The target was the CARD domain of rat nucleolar protein 3: MQERPSETIDRERKRLVETLQADSGLLLDALVARGVLTGPEYEALDALPDAERRVRRLLLLVQSKGEAACQELLRCAQQTVSMPDPAWDWQH

The starting antibody Fv, numbered sequentially along each chain, was: VH: EVQLVQSGAEVKKPGSSVKVSCKASGGTFRNYLHSWVRQAPGQGLEWMGGIFLLLNTINYAQKFQGRVTITADESTSTAYMELSSLRSEDTAVYYCARIDMEDGLTDSWGQGTLVTVSS VL: NFMLTQPHSVSESPGKTVTISCTRSSGKIDIFDVYWYQQRPGSAPTTVIYRDDKRPSGVPDRFSGSIDSSSNSASLTISGLKTEDEADYYCQSSESTFRNKVFGGGTKLTVL

Structure prediction before any mutation:
């Protein structure tokens, strides 16, 4: 049963916000490297002092870019989390 | 400060439709989820659906699927809810609510629109 | 879909503490955000707790929210009760950011 990446973000928003705060800088770096974020977008997000707000804004921004961007975010998130949770698999 | 102003009360006959408007002031309209909630006399709150223009999503509660249509006009910062095939049990106060999606806070509720369905 | 069950009414004296429960019938209470709304007679609801335990600006710190994963429930706690706290209180949760939102049946708080 496959939902679209944007729908996965909607269902998992609370968990994504909770787990990505500690690694948000690495996630932003990865998303720039993969062409999901532009330089100005990276700088605007990086300038936010609150990691939770940074992640919440990032998720909305990526969702506004479409399904391919959402898929890249989920892939990068899985790769950059310091303590990966095997039960948390965006690809199941 | 932030205001949601709804259209006035309506009296409708069974089988007709009603369209309630909700004009938002403040903020950038497309960045908020605009939600509709109703409350029948003496009853609790019931979610009907919502529209979020930033992500181009419109969602309806299953109970109202097929009878409710939610739209928005970004140029006038106005959301609309239309409920068709009205019955007496649709008599309720209809609220719009605005949710800041970055914060998850419902930061404003409209004043409510009483819709009375009677013969 | 799921249901949120609240007590129909609770009462307590001024200055005391009351807790209103909100039990989720299916799915885990801690996966999706819980909201609490206050509604006085004749008025639109207002938010007193969002995202489980956060207070909007202007809401007194005697309002607090909590989650109990073991009982699959959320709670609104109001300490130092005042007569102005007499109102209906609704919890709300969901199965998605944008859809399948559900309110509890509501709890009438009486301050005697």
């Amino acid at each position: 049963m496959q939902e679209r990446p944007s729908e996965t973000i909607d269902r998992e928003r609370k968990r994504l916000v909770e787990t990505l705060q500690a690694d948000s800088g690495l996630l932003l770096d990865a998303l720039v490297a993969r062409g999901v974020l532009t330089g100005p977008e990276y700088e605007a997000l990086d300038a936010l002092p609150d990691a939770e707000r940074r992640v919440r804004r990032l998720l909305l921004l990526v969702q506004s870019k479409g399904e391919a961007a959402c898929q890249e975010l989920l892939r990068c998130a899985q790769q950059t989390v310091s303590m990966p949770d095997p039960a948390w698999d965006w690809q199941h | 400060e932030v205001q949601l102003v709804q259209s006035g009360a309506e009296v409708k006959k069974p089988g007709s439709s009603v369209k309630v408007s909700c004009k938002a002031s403040g903020g950038t309209f497309r960045n908020y989820l605009h939600s509709w909630v109703r409350q029948a006399p003496g009853q609790g709150l019931e979610w009907m659906g919502g529209i979020f223009l930033l992500l181009n999503t419109i969602n309806y509660a299953q109970k109202f699927q097929g009878r409710v249509t939610i739209t928005a006009d970004e140029s006038t910062s106005t959301a609309y809810m239309e409920l068709s095939s009205l019955r007496s049990e649709d008599t309720a106060v209809y609220y719009c609510a605005r949710i800041d999606m970055e914060d998850g806070l419902t930061d404003s509720w409209g004043q409510g629109t009483l819709v009375t369905v009677s013969s | 879909n799921f249901m949120l069950t609240q007590p129909h009414s609770v009462s307590e004296s001024p200055g005391k503490t009351v807790t209103i429960s909100c039990t989720r019938s299916s799915g885990k209470i801690d996966i999706f955000d819980v909201y609490w709304y206050q509604q006085r007679p004749g008025s639109a609801p207002t938010t007193v707790i969002y995202r489980d335990d956060k207070r909007p600006s202007g809401v007194p710190d005697r309002f607090s929210g909590s989650i109990d994963s073991s009982s699959n429930s959320a709670s609104l706690t109001i300490s130092g009760l005042k007569t102005e706290d007499e109102a209906d209180y609704y919890c709300q949760s969901s199965e998605s950011t944008f859809r399948n939102k559900v309110f509890g049946g509501g709890t009438k708080l009486t301050v005697l």

All structures and outcomes were computational predictions, with no experimental confirmation.

The variant with light D33Y and T97S was predicted to bind more tightly than the starting design and became the reference. Light Y33 rested against target K14, which the aspartate had only grazed. The serine kept hydrogen bonds to target D10 and R13, while light S96 gained one to D10 and heavy E102 engaged target R56. The two substitutions' contributions could not be separated here.

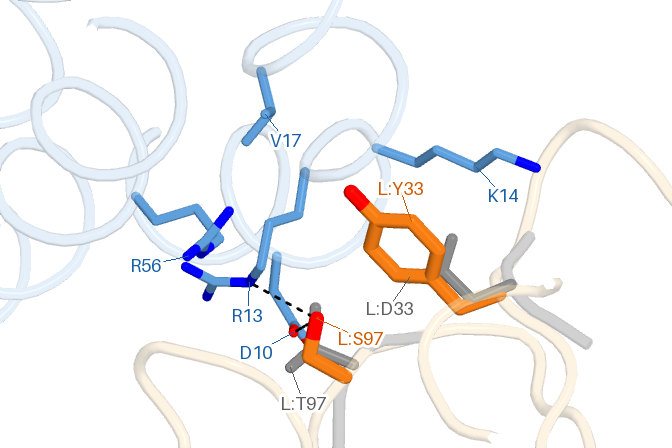
Light T97S and D33Y, with old side chains in gray, new ones in orange and target D10, R13, K14 and R56 in blue. The close-ups each come from a single predicted structure, whose polar contacts are dashed; the discussion ignores those that don't recur across predictions.

Combining light Y33D, S94Y and S97T greatly reduced predicted binding, and the reference stood. Restoring the two starting residues loosened contact with target K14 and removed the added interactions of light S96 and heavy E102. Light position 94 made no lasting target contact in either form, so any cost of that tyrosine was presumably indirect.

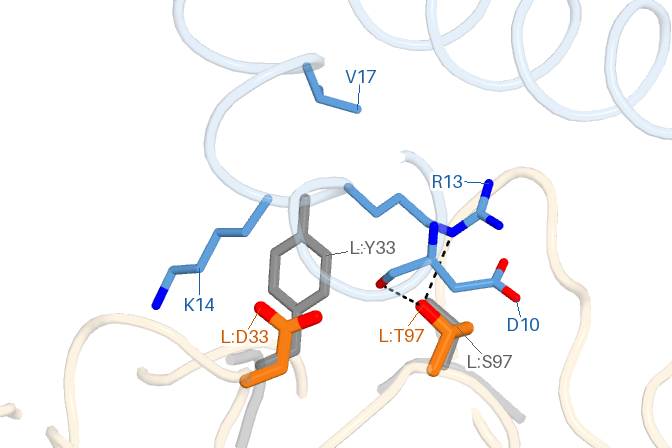
Light S97T and Y33D beside target D10, R13 and K14.

Light Y33D alone was dropped, as it was predicted to bind worse. The aspartate formed salt bridges with target K14 and R56, but heavy E102 lost its hold on R56. This isolated the tyrosine's value and suggested that a broad ring against the lysine mattered more here than an opposite charge.

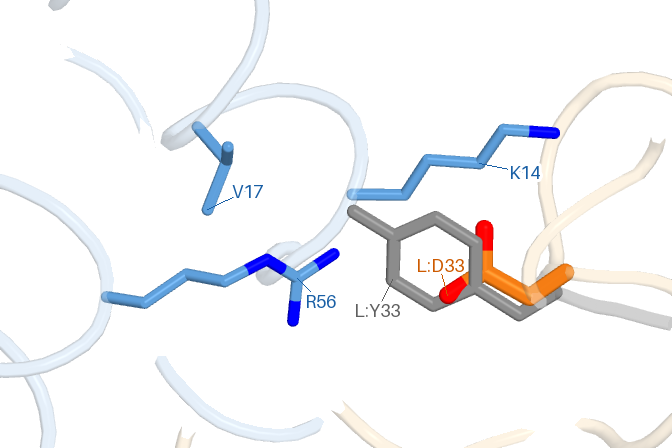
Light Y33D with target K14, V17 and R56.

Swapped into the reference, heavy L55Y with light S96Y and F98R severely impaired modelled binding. Both tyrosines found hydrogen-bond partners, and the arginine paired with target D10. However, light positions 96 to 98 each lost a hydrogen bond to D10, and heavy F52 left target L60. The new side chains may have disturbed the fit at both patches.

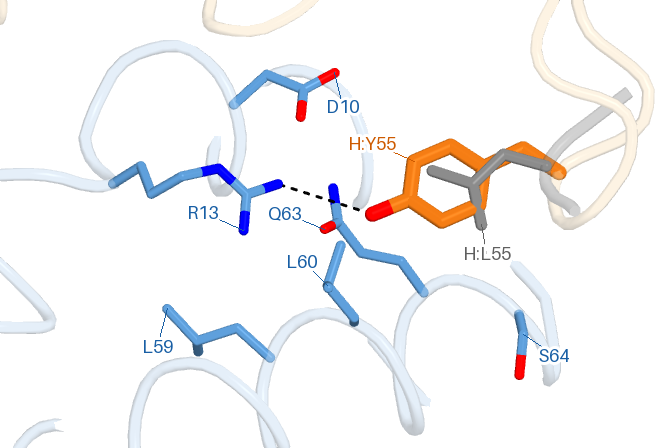
Heavy L55Y among target R13, L60, Q63 and S64.

Checked in silico, heavy M101W with light S96N and F98H looked like a downgrade. Tryptophan lay against target L60 as methionine had. The clearer change was at target D10, which lost its hydrogen bonds to light positions 96 to 98 and was only brushed by the histidine. That loss was a plausible cause, though no substitution was isolated.

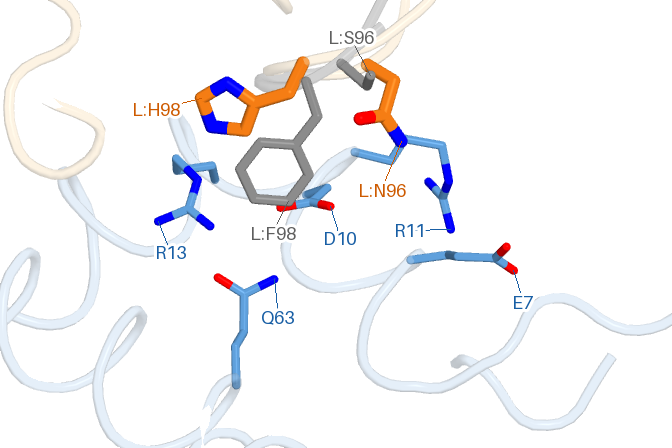
Light S96N and F98H near target D10, R11 and R13.

The variant with heavy M101I and light Y33D and S97V was expected to bind less tightly than the reference. Isoleucine preserved contact with target L60, and aspartate traded packing for a salt bridge at target K14. Valine, which has no hydroxyl, lost the serine's hydrogen bonds to target D10 and R13. Since Y33D was unfavorable alone, the valine's share remained uncertain.

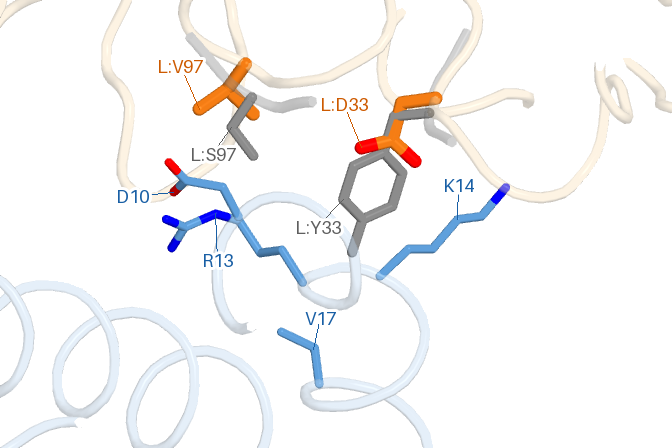
Light S97V and Y33D with target D10, R13 and K14.

Light I31G with S96K did essentially nothing to predicted binding and was not carried forward. Light position 31 stayed at the fringe of target K14. The new lysine lay along target D10 and R11 without forming a salt bridge, and that wider contact may have offset the hydrogen bonds to D10 lost at light positions 96 and 97.

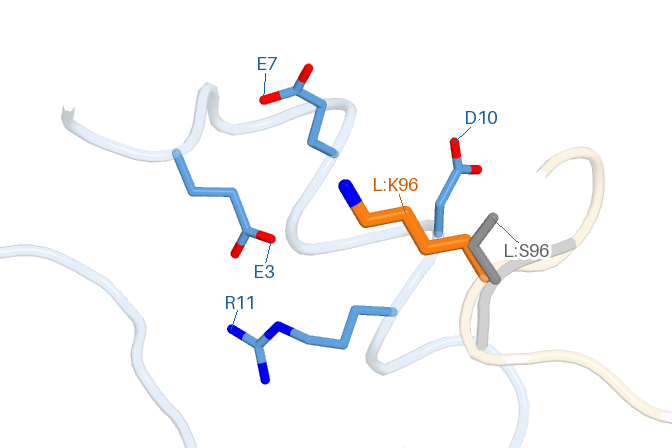
Light S96K near target E3, E7, D10 and R11.

Heavy D103M was set aside, with weaker predicted binding. The aspartate had only skimmed target R56, and methionine found no steady partner. Neighboring heavy E102 lost its contacts with R56, and light S97 lost a hydrogen bond to target D10. The aspartate may have helped position its loop while supplying negative charge near a basic surface.

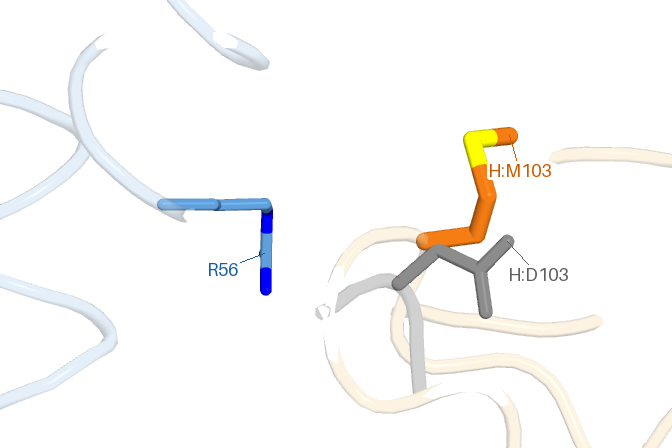
Heavy D103M and target R56.

Introduced together, light D30Y, F32E and E95Y left computed binding about the same, so the reference was retained. Light position 30 kept its hydrogen bond to target K14, a backbone interaction that tolerated the new side chain. Target R11 lost the ring at light position 32 but gained one at 95, possibly an even exchange.

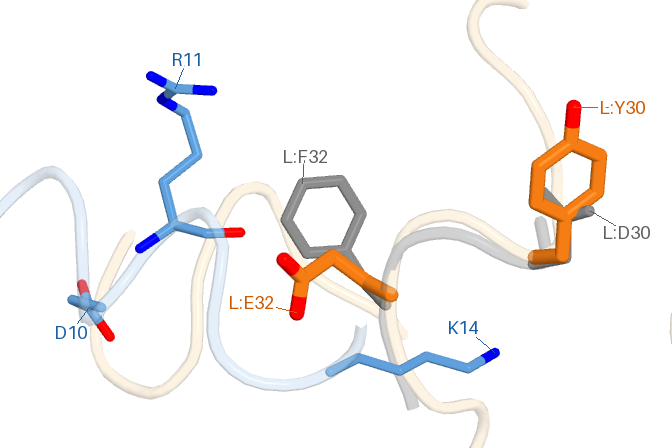
Light F32E and D30Y beside target D10, R11 and K14.

In the model, heavy E102W with light F98H looked like a step down. Tryptophan covered target R57 and L60 but gave up the glutamate's salt bridge to R57 and backbone hydrogen bond to R56, while heavy M101 came away from L60. The histidine again scarcely reached target D10. Either substitution could have accounted for the decline.

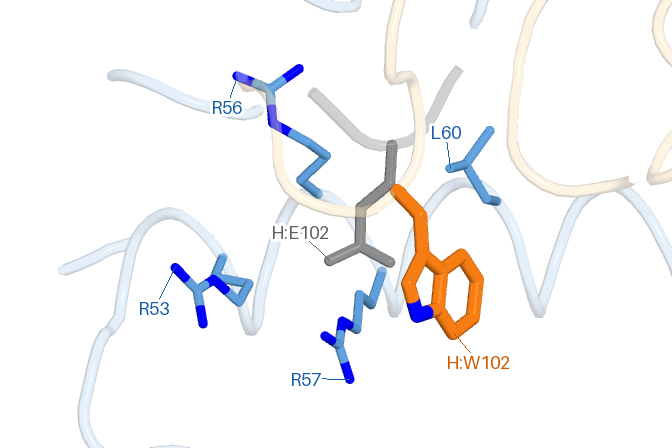
Heavy E102W among target R53, R56, R57 and L60.

The variant with heavy L54S and light S96V was predicted to bind more weakly than the reference. Serine was apparently too short to maintain the leucine's contact with target S64. Valine still touched target D10 but lacked the hydrogen bond, and heavy F52 left target L60. With contacts loosened on both chains, neither substitution could be singled out.

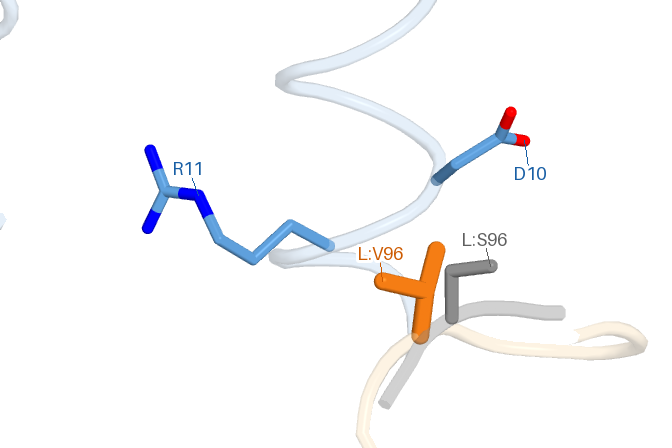
Light S96V with target D10 and R11.

Light I31S slightly improved predicted binding and gave the new reference. Both isoleucine and serine made only glancing contact with target K14, and nothing else changed at the interface, so the contacts did not explain the gain.

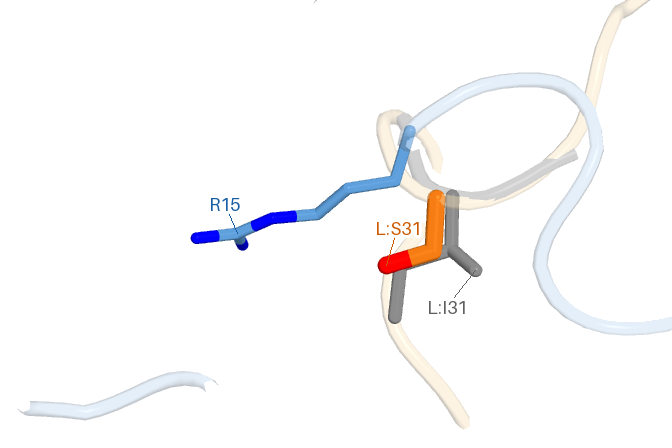
Light I31S and target R15.

Heavy G104E brought no predicted gain or loss, and the reference stayed. Glycine had made no lasting contact, and glutamate only just reached target R13. Nearby charges changed partners: heavy D103 gained salt bridges to target R53 and R56, while heavy E102 lost one to R53 and light R51 lost one to target E52. These shifts may have cancelled out.

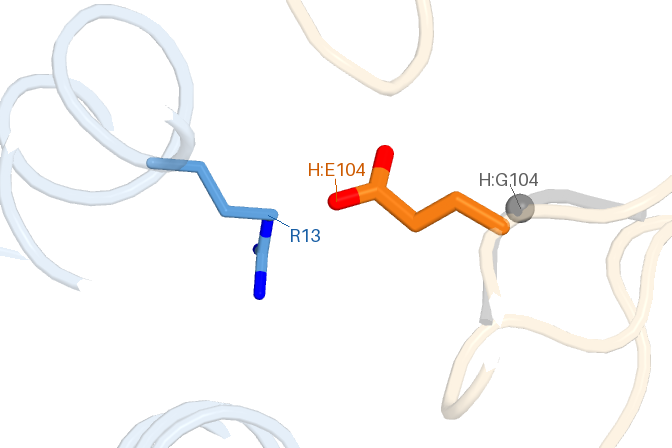
Heavy G104E beside target R13.

Placed in the reference, heavy I99T and G104E with light F98L slightly boosted computed binding, and all three were carried forward. This time the glutamate lay against target R13 and formed a salt bridge with target R56, which also gained a hydrogen bond to light Y33. Leucine stayed against target D10, although the backbone hydrogen bond there was lost, as were the contacts of light S96. Heavy position 99 had no steady target contact before or after. Because G104E alone had been neutral, the gain appeared to need at least one of its companions.

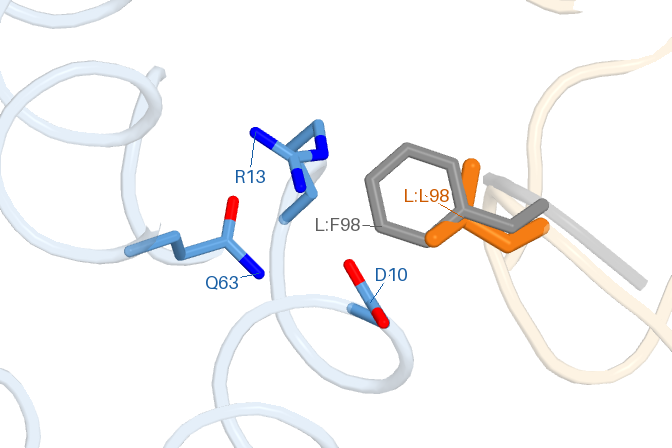
Light F98L with target D10, R13 and Q63.

Assessed computationally, heavy E104Y with light S97R looked like a major downgrade. Tyrosine still contacted target R13 and R56 but forfeited the salt bridge. Arginine paired with target D10, yet it removed the serine's hydrogen-bond network and put a positive charge beside R13. Together they probably added too much bulk and made the binder too positive for this arginine-rich patch.

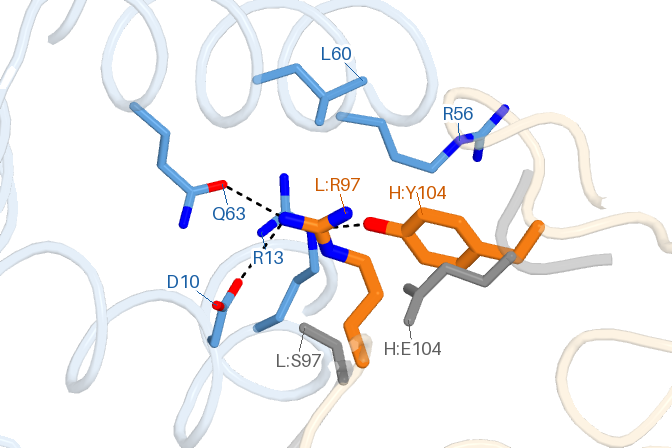
Light S97R and heavy E104Y among target D10, R13, R56 and Q63.

The best design carried heavy I99T and G104E with light I31S, D33Y, T97S and F98L. It had a confidently modelled interface and was predicted to bind far better than the start: VH: EVQLVQSGAEVKKPGSSVKVSCKASGGTFRNYLHSWVRQAPGQGLEWMGGIFLLLNTINYAQKFQGRVTITADESTSTAYMELSSLRSEDTAVYYCARTDMEDELTDSWGQGTLVTVSS VL: NFMLTQPHSVSESPGKTVTISCTRSSGKIDSFYVYWYQQRPGSAPTTVIYRDDKRPSGVPDRFSGSIDSSSNSASLTISGLKTEDEADYYCQSSESSLRNKVFGGGTKLTVL

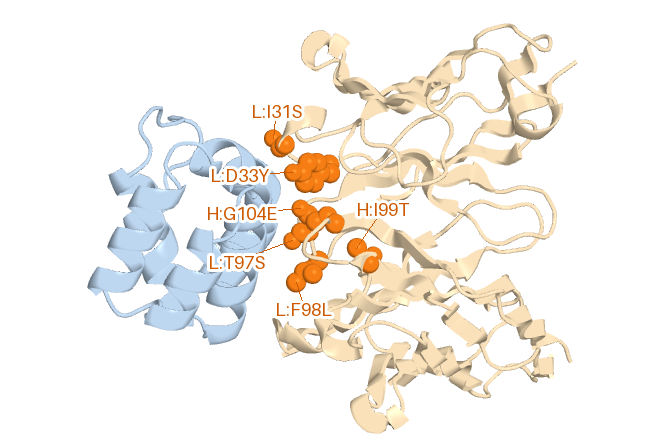
The whole final complex, with the target in pale blue, the binder in pale orange and side chains that differ from the start as orange spheres.

Overall, the predictions favored an acidic heavy CDR3, with E102, D103 and E104 facing target R53, R56 and R57, although adding E104 alone did not help. Beside it, hydrophobic heavy F52 and M101 covered target L60, while heavy L54 and L55 met the target's Q63 and S64 patch. On the light chain, they favored tyrosine over aspartate at position 33, against target K14, and a small hydroxyl side chain at 97, bonded to target D10 and R13. Light F32 and L98 supplied packing against target R11 and D10, and light R51, D52 and R99 paired with target E52, K14 and E3, respectively. Light positions 30 to 32 tolerated change, with a slight preference for serine at 31.

The predictions argued against replacing the heavy CDR3 acids with hydrophobic or aromatic residues, and against valine or arginine at light 97 and histidine or arginine at light 98, though most of that evidence came from combined substitutions. New salt bridges were an unreliable guide, since several variants gained one while losing packing or hydrogen bonds and were predicted to bind worse.